The target was coenzyme PQQ synthesis protein D (PqqD).

Target sequence: MENMSKSSRVVVAEDVVSCDLAGEAAILDLKEGIYYGLNPVGARIWNLLQEPTTVDEILKVLLEEYDVELEECRRDVCDLIKELSDNGLILVS

Starting nanobody, numbered sequentially along its chain: QLQLVESGGGLVQAGGSMRLSCAASRNVPIKYYGWHRQAPGKQRELVAKIRKLMTQYADSVKGRFTISRDNTKNTVYLQMNSLKVEDTAVYYCAAVIRETGKEYWGQGTQVTVSS

In silico complex, binder last:
């Protein structure tokens, strides 16, 4: 199902334009003519992706900062990471 | 099976506003909803998509359209402001079921923007 291991390193792609808007984030894909909005939790994940990291490291931060259950949080993080990767917004190594 | 029923379409003058609604027939976890449109003689294109953490919009509607959802009503909305003649199309609601990954489509609602 998911081809990315929990120890895979992920980071924002070099040529991606983004900005913070009052705890949310916007990402612009100039090549495809699509823009993305991230709610506060999504924006927090995006900010963690500014430096190379892993899903497990992201989960650790989110579980400390939010009152969420582990399995739902993992699903949400993995879903977002996959969507960002599929759209070329992050690098996976 | 999931059924999606769009409403709210019709005729509007350029510069006007309109809100489309799409009601899902069942209360099941939805991975994402999307609004797509197809103008005469053109291919269907994504207009907006809403997931739990992320939204996305085509550049042509950025700043004018807003996708939102109300989970208590199993409904997704598309608020369309500052409408242009080029927004004229049939608008389709789509949803993907979280558990199965199956994609469902509504029948579409016509939006016509006159100058």
């Amino acid at each position: 199902m998911e081809n990315m291991s929990k120890s895979s390193r992920v980071v924002v792609a070099e040529d991606v334009v983004s900005c913070d808007l009052a705890g949310e984030a916007a990402i612009l894909d100039l090549k495809e003519g699509i823009y993305y909005g991230l709610n506060p939790v999504g924006a927090r994940i995006w900010n963690l992706l500014q430096e190379p990291t892993t899903v497990d490291e992201i989960l650790k931060v989110l579980l400390e900062e939010y009152d969420v259950e582990l399995e739902e949080c993992r699903r949400d993080v993995c879903d977002l990471i996959k969507e960002l990767s599929d759209n070329g917004l992050i690098l996976v190594s | 099976q999931l059924q999606l029923v769009e409403s709210g379409g019709g005729l509007v003058q350029a510069g006007g506003s309109m809100r489309l609604s799409c009601a899902a027939s069942r209360n099941v976890p939805i991975k994402y909803y999307g609004w797509h449109r197809q103008a005469p003689g053109k291919q269907r294109e994504l207009v907006a998509k809403i997931r739990k953490l992320m939204t996305q919009y085509a550049d042509s509607v950025k700043g004018r359209f807003t996708i939102s959802r109300d989970n208590t009503k199993n409904t997704v909305y598309l608020q369309m402001n500052s409408l242009k003649v080029e927004d004229t199309a049939v608008y389709y609601c789509a949803a993907v079921i979280r558990e199965t990954g199956k994609e469902y489509w509504g029948q579409g609602t016509q939006v016509t923007v006159s100058s």

Every structure and binding outcome here came from prediction, and none was measured.

With glutamine in place of Leu53, in the binder's CDR2, the complex was predicted to be less stable than with the starting design. Leucine lay against target Asn39, Val41, Gly42, Asp76 and Leu80. Glutamine kept the backbone hydrogen bond to Asn39 and added another bond to that residue, but lost Gly42 and Asp76. The polar gain apparently did not repay the loss of leucine's fit.

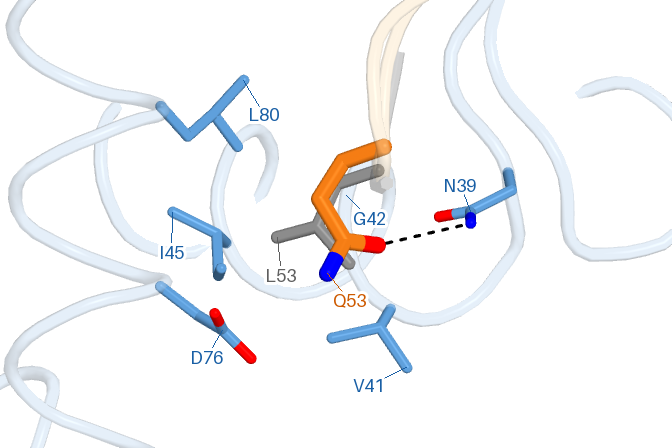
Glutamine (orange) in place of binder Leu53 (gray), with target Asn39, Val41, Gly42, Ile45, Asp76 and Leu80 in blue. Dashes in these pictures mark polar contacts in a single prediction; a bond that most other predictions lack is treated as absent in the text.

The mutant with tyrosine in place of Gln56, also in CDR2, was a weaker predicted binder than the starting design. Glutamine touched target Ile34 and Tyr36, whereas tyrosine kept only Tyr36. Binder Met54 gained contact with target Leu84, but this did not seem to compensate.

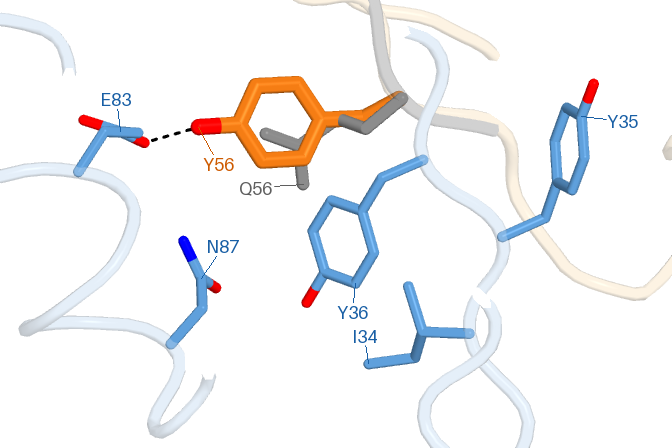
Tyrosine in place of Gln56, with target Ile34, Tyr35, Tyr36, Glu83 and Asn87.

Asparagine in place of Thr55 in CDR2 left the modelled hold on the target neither firmer nor looser, and threonine stayed. Both residues paired with target Gly37 through the backbone, and asparagine's additional hydrogen bond to that glycine brought no evident benefit.

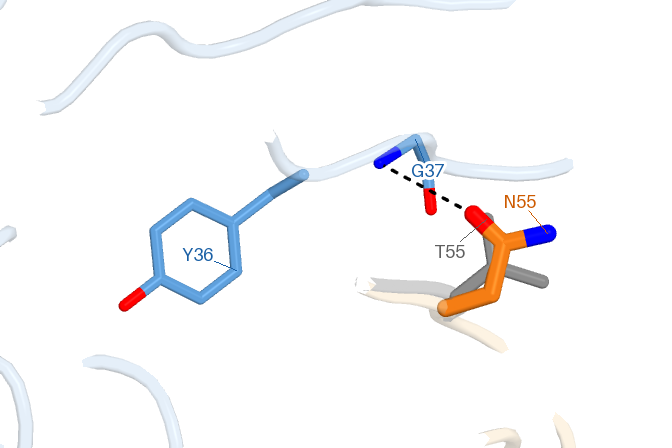
Asparagine in place of Thr55, with target Tyr36 and Gly37.

When CDR3 took glutamine in place of Arg98, the computed complex was about as stable as before, and the edit was not kept. Arginine formed a salt bridge with target Asp79 but also lay against the like-charged target Arg75. Glutamine only grazed them, so losing an attraction and a repulsion together may have evened out.

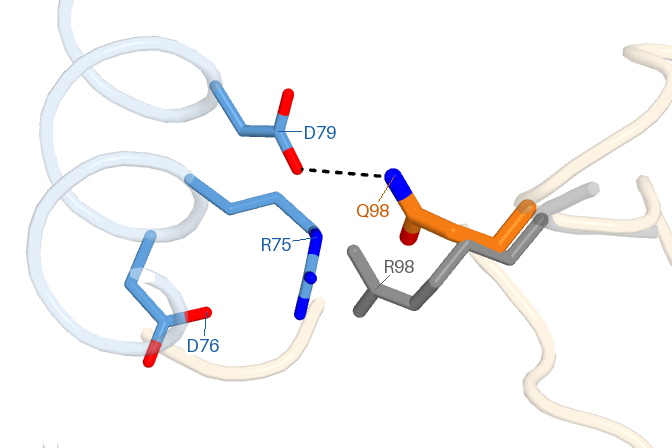
Glutamine in place of Arg98, with target Arg75, Asp76 and Asp79.

Set against the starting design, the mutant with histidine in place of Lys52 in CDR2 was predicted to bind more weakly. Histidine preserved the backbone hydrogen bond to target Asn39 and still touched Asp76, but lysine's salt bridges to target Glu72 and Asp76 disappeared, as did the one between binder Lys49 and target Glu83. A shorter, mostly neutral side chain probably served this acidic patch poorly.

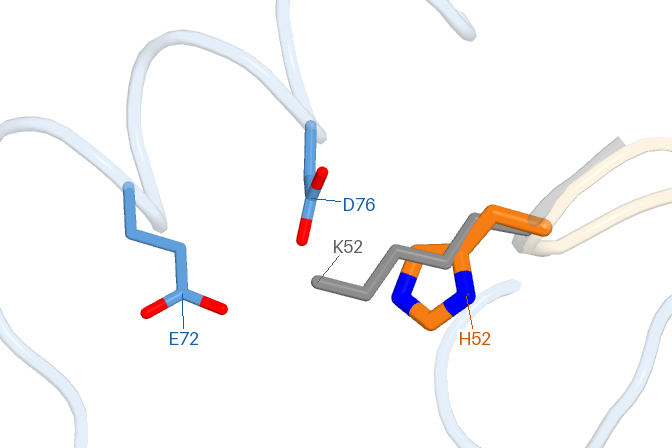
Histidine in place of Lys52, with target Glu72 and Asp76.

Leucine in place of Lys31, in CDR1, gave a firmer predicted hold, and this mutant became the best design so far. Lysine had hardly reached target Asp79 despite their opposite charges, while leucine settled against it. Binder Arg98 also stopped leaning on target Arg75. Close contact with this target helix seemed worth more than a charge that formed no salt bridge.

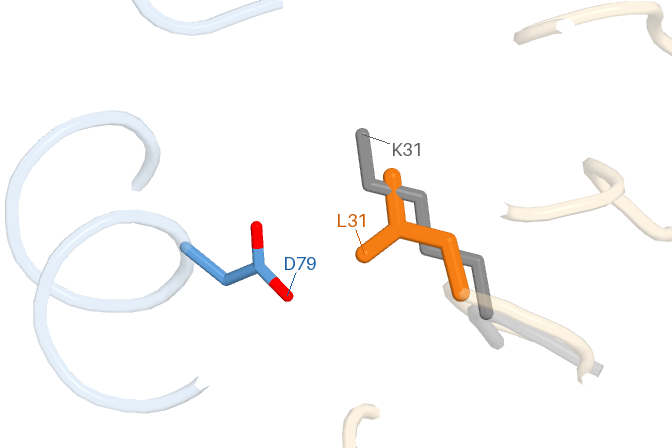
Leucine in place of Lys31, with target Asp79.

Once that design acquired serine in place of Arg51 in CDR2, the complex was predicted to be more stable, and the edit was carried forward. Arginine had rested on target Glu83 and formed a salt bridge with it, whereas serine made a hydrogen bond. Binder Lys49 lost its own bridge to Glu83, but binder Leu31, Leu53 and Met54 gained contact with target Glu83, Asn39 and Leu84, respectively. The smaller residue may have let its neighbours sit closer.

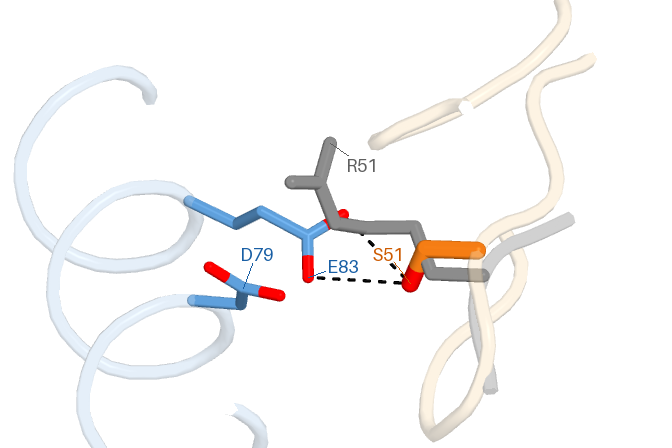
Serine in place of Arg51, with target Asp79 and Glu83.

A CDR2 mutant combining tryptophan in place of Leu53, isoleucine in place of Met54 and methionine in place of Thr55 was a far weaker predicted binder than the best design so far. Tryptophan touched target Asp76 but gave up leucine's packing against Asn39 and Gly42. Isoleucine kept the partners of Met54, and the new methionine added contact with target Gly37. Elsewhere, binder Leu31 lost target Asp79 and Glu83, and binder Lys52 lost its bridge to target Glu72. Tryptophan's bulk was a plausible cause, although the edits were not separated.

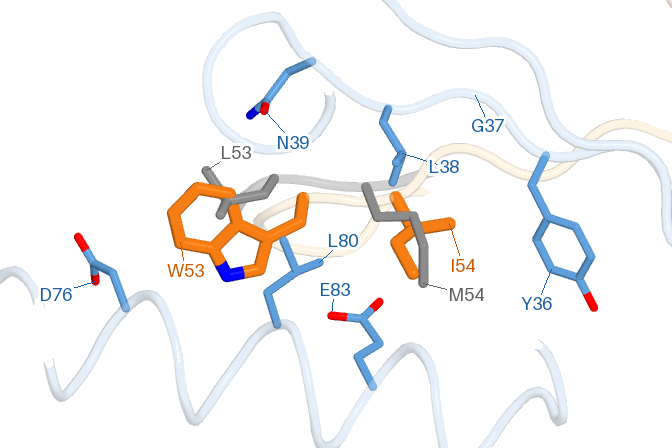
Tryptophan in place of Leu53 and isoleucine in place of Met54, with target Tyr36 through Asn39, Asp76, Leu80 and Glu83.

With lysine in place of Leu31, alanine in place of Leu53 and alanine in place of Ile97, the modelled hold was far looser than that of the best design so far. Binder Ala53 kept its backbone bond but packed only against target Leu80, and Lys31 lost leucine's contacts with target Asp79, Lys82 and Glu83. Position 97, in CDR3, had no lasting contact with either side chain. The backbone bond from binder Asp59 to target Gly33 also went. Reduced packing probably mattered, but no single edit could be blamed.

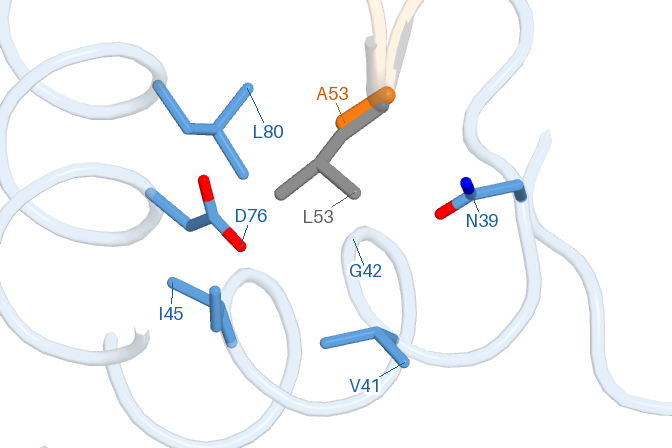
Alanine in place of Leu53, with target Asn39, Val41, Gly42, Ile45, Asp76 and Leu80.

Given isoleucine in place of Leu31, isoleucine in place of Leu53 and serine in place of Arg98, the complex was expected to be far less stable. Binder Ile31 kept leucine's partners, but Ile53 lost target Val41 and Gly42, and Ser98 could not replace the salt bridge to target Asp79. Branching nearer the backbone may have suited position 53 poorly, though its share of the loss was unresolved.

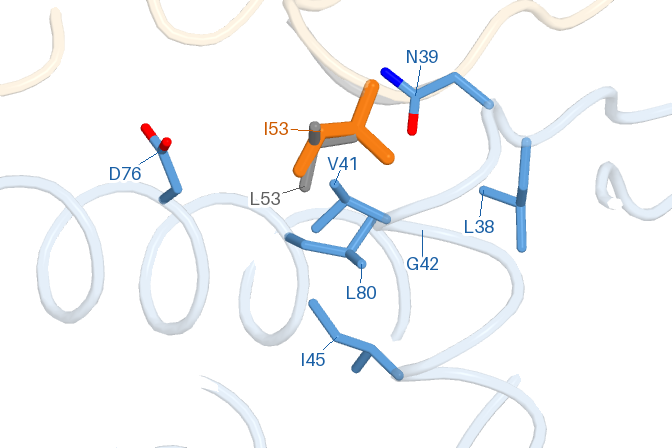
Isoleucine in place of Leu53, with target residues including Asn39, Val41, Gly42 and Leu80.

The mutant with tryptophan in place of Tyr33, in CDR1, was predicted to bind about as well as the best design so far and was not adopted. Neither ring made lasting contact with the target. Binder Leu31 lost its packing against target Glu83, and binder Arg98 against target Asp79, at no apparent cost.

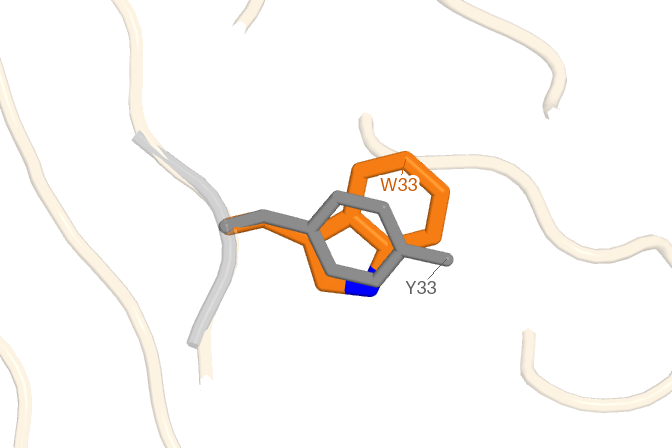
Tryptophan in place of Tyr33, with no target residue near enough to be shown.

Valine in place of Ile30, serine in place of Tyr32 and tryptophan in place of Tyr33 together made the computed hold firmer, and this CDR1 mutant became the best design so far. None of the new residues touched the target consistently, and of the old ones only Tyr32 had brushed it, at Glu83. Binder Leu31 lost packing against target Asp79 and Glu83, as did binder Arg98 against target Arg75. The contacts did not explain the gain, and the tryptophan alone had made little difference.

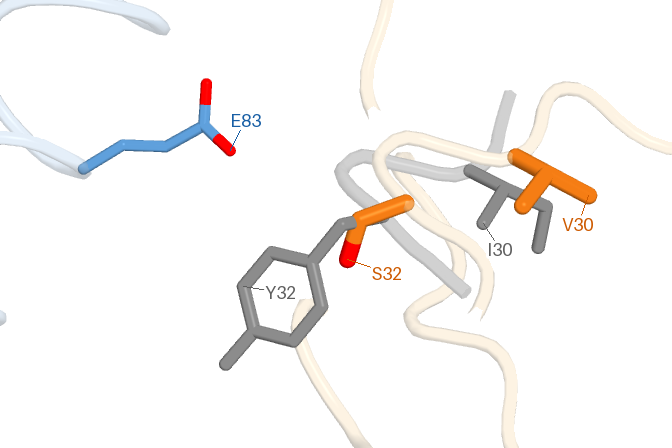
Serine in place of Tyr32 and valine in place of Ile30, with target Glu83.

Set against this new design, the mutant with phenylalanine in place of Leu53 was a far weaker predicted binder. The ring kept all of leucine's partners, but binder Met54 lost target Leu80, and binder Asp59 no longer rested on target Gly33. Gains elsewhere, including a salt bridge from binder Arg98 to target Asp76, did not offset this. The larger ring may have fitted only by displacing its neighbours.

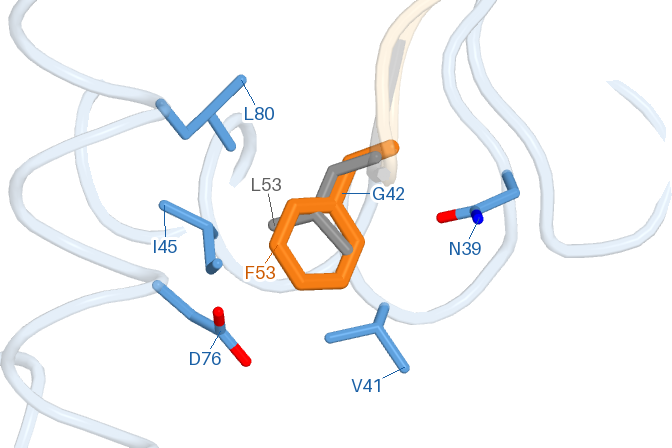
Phenylalanine in place of Leu53, with target Asn39, Val41, Gly42, Ile45, Asp76 and Leu80.

Judged against the best design so far, lysine in place of Met54 made the predicted hold far looser. Methionine lay among target Tyr36, Leu38, Leu80 and Glu83, and lysine kept all but Tyr36. Placing a charge in these largely hydrophobic surroundings was probably costly, even with Glu83 nearby.

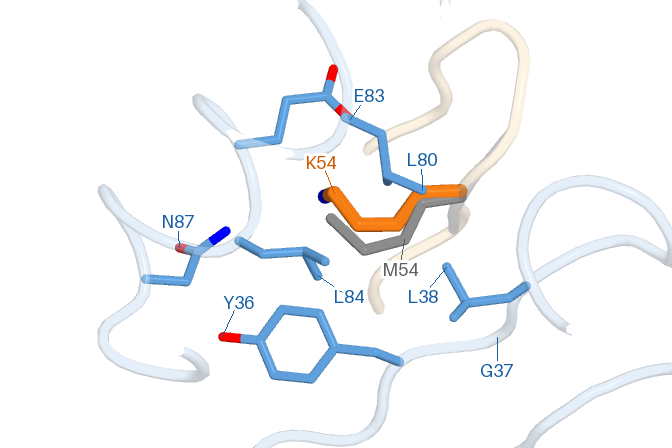
Lysine in place of Met54, with target residues including Tyr36, Leu38, Leu80 and Glu83.

With leucine in place of Arg98, the modelled complex was less stable. Leucine scarcely reached target Arg75 or Asp79, and the salt bridge to Asp79 was gone, although binder Leu31 regained contact there. Glutamine had lost the same bridge without penalty in the starting design, so either a nonpolar residue suited this charged surface less well or the bridge mattered more after the intervening edits.

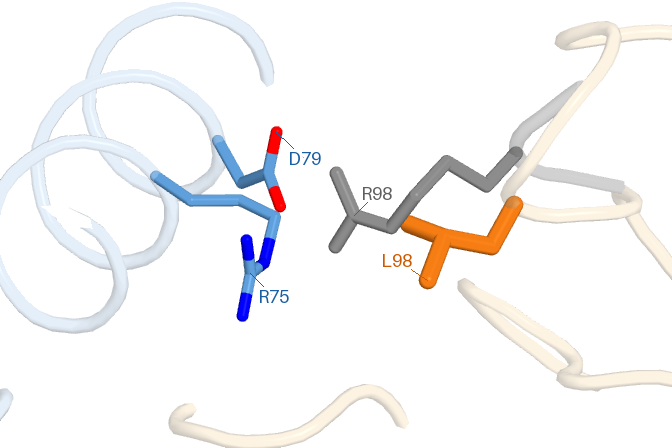
Leucine in place of Arg98, with target Arg75 and Asp79.

The mutant with glutamate in place of Arg98 was predicted to bind far more weakly than the best design so far. Glutamate made only glancing contact with target Arg75 and formed no salt bridge to replace the one with Asp79. Its negative charge was probably unwelcome near target Asp76 and Asp79.

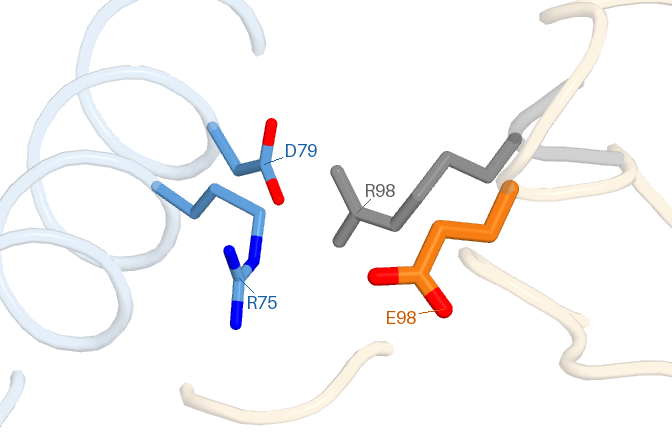
Glutamate in place of Arg98, with target Arg75 and Asp79.

Lysine in place of Leu31, isoleucine in place of Thr55 and glutamate in place of Lys102 together loosened the computed hold. Before and after, binder position 31 only skimmed target Asp79, position 55 kept its backbone bond to target Gly37, and position 102 in CDR3 had no lasting contact. The result agreed with the earlier preference for leucine over lysine at 31, but the contacts neither explained it nor singled out an edit.

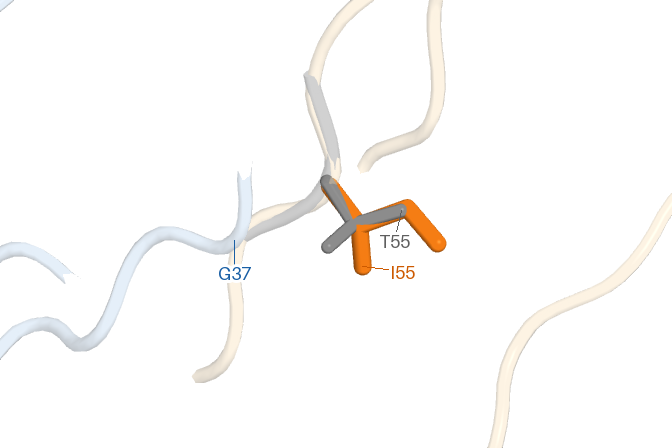
Isoleucine in place of Thr55, with target Gly37.

When the binder took tryptophan in place of Leu31, the complex was predicted to be far less stable. Leucine's light contact with target Asp79 gave way to a ring resting against target Lys82. That exchange alone did not account for so large a loss, though tryptophan may have been too bulky for the site.

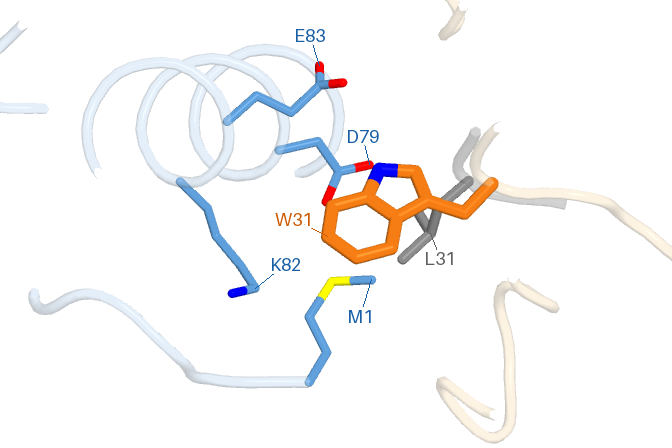
Tryptophan in place of Leu31, with target Met1, Asp79, Lys82 and Glu83.

The best design overall carried valine in place of Ile30, leucine in place of Lys31, serine in place of Tyr32, tryptophan in place of Tyr33 and serine in place of Arg51. It was predicted to bind far better than the starting nanobody, and its interface was modelled with confidence.

Final sequence: QLQLVESGGGLVQAGGSMRLSCAASRNVPVLSWGWHRQAPGKQRELVAKISKLMTQYADSVKGRFTISRDNTKNTVYLQMNSLKVEDTAVYYCAAVIRETGKEYWGQGTQVTVSS

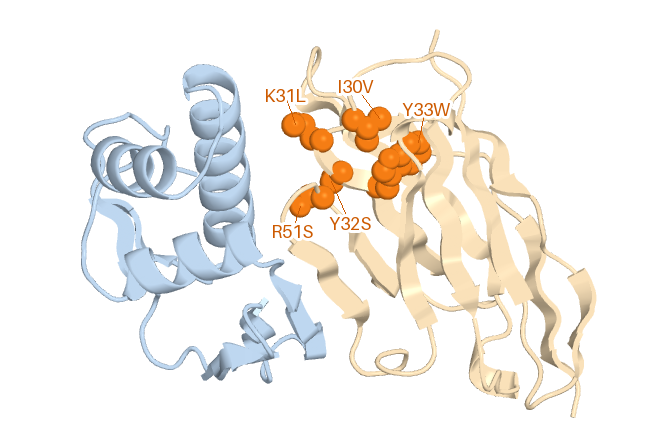
The whole final complex, with the target in pale blue, the binder in pale orange and the side chains that differ from the start as orange spheres.

The predictions favored an interface carried by CDR2 and the adjoining framework. Binder Leu53, Thr55, Tyr57 and Asp59 paired backbone to backbone with target Asn39, Gly37, Tyr35 and Gly33, while binder Leu46, Gln56 and Lys62 lay against target Ile34, Tyr36 and Tyr35. At the centre, the preferred binder side chains were leucine at 53, whose shape seemed to matter as well as its hydrophobicity, and uncharged methionine at 54. Facing the target's acidic helix, the models favored lysine at 52 for Glu72 and Asp76, a small hydrogen-bonding serine at 51 for Glu83, and leucine at 31 and arginine at 98 near Asp79, with glutamine tolerated at 98 in the starting design. Binder Val30, Ser32 and Trp33 were favored as a group, for no reason visible in the contacts.

The predictions argued against glutamine or an aromatic ring at binder position 53, lysine at 54, histidine at 52, tyrosine at 56, lysine or tryptophan at 31, and leucine or especially glutamate at 98. Every mutant that replaced Leu53, alone or alongside other edits, was predicted to bind more weakly.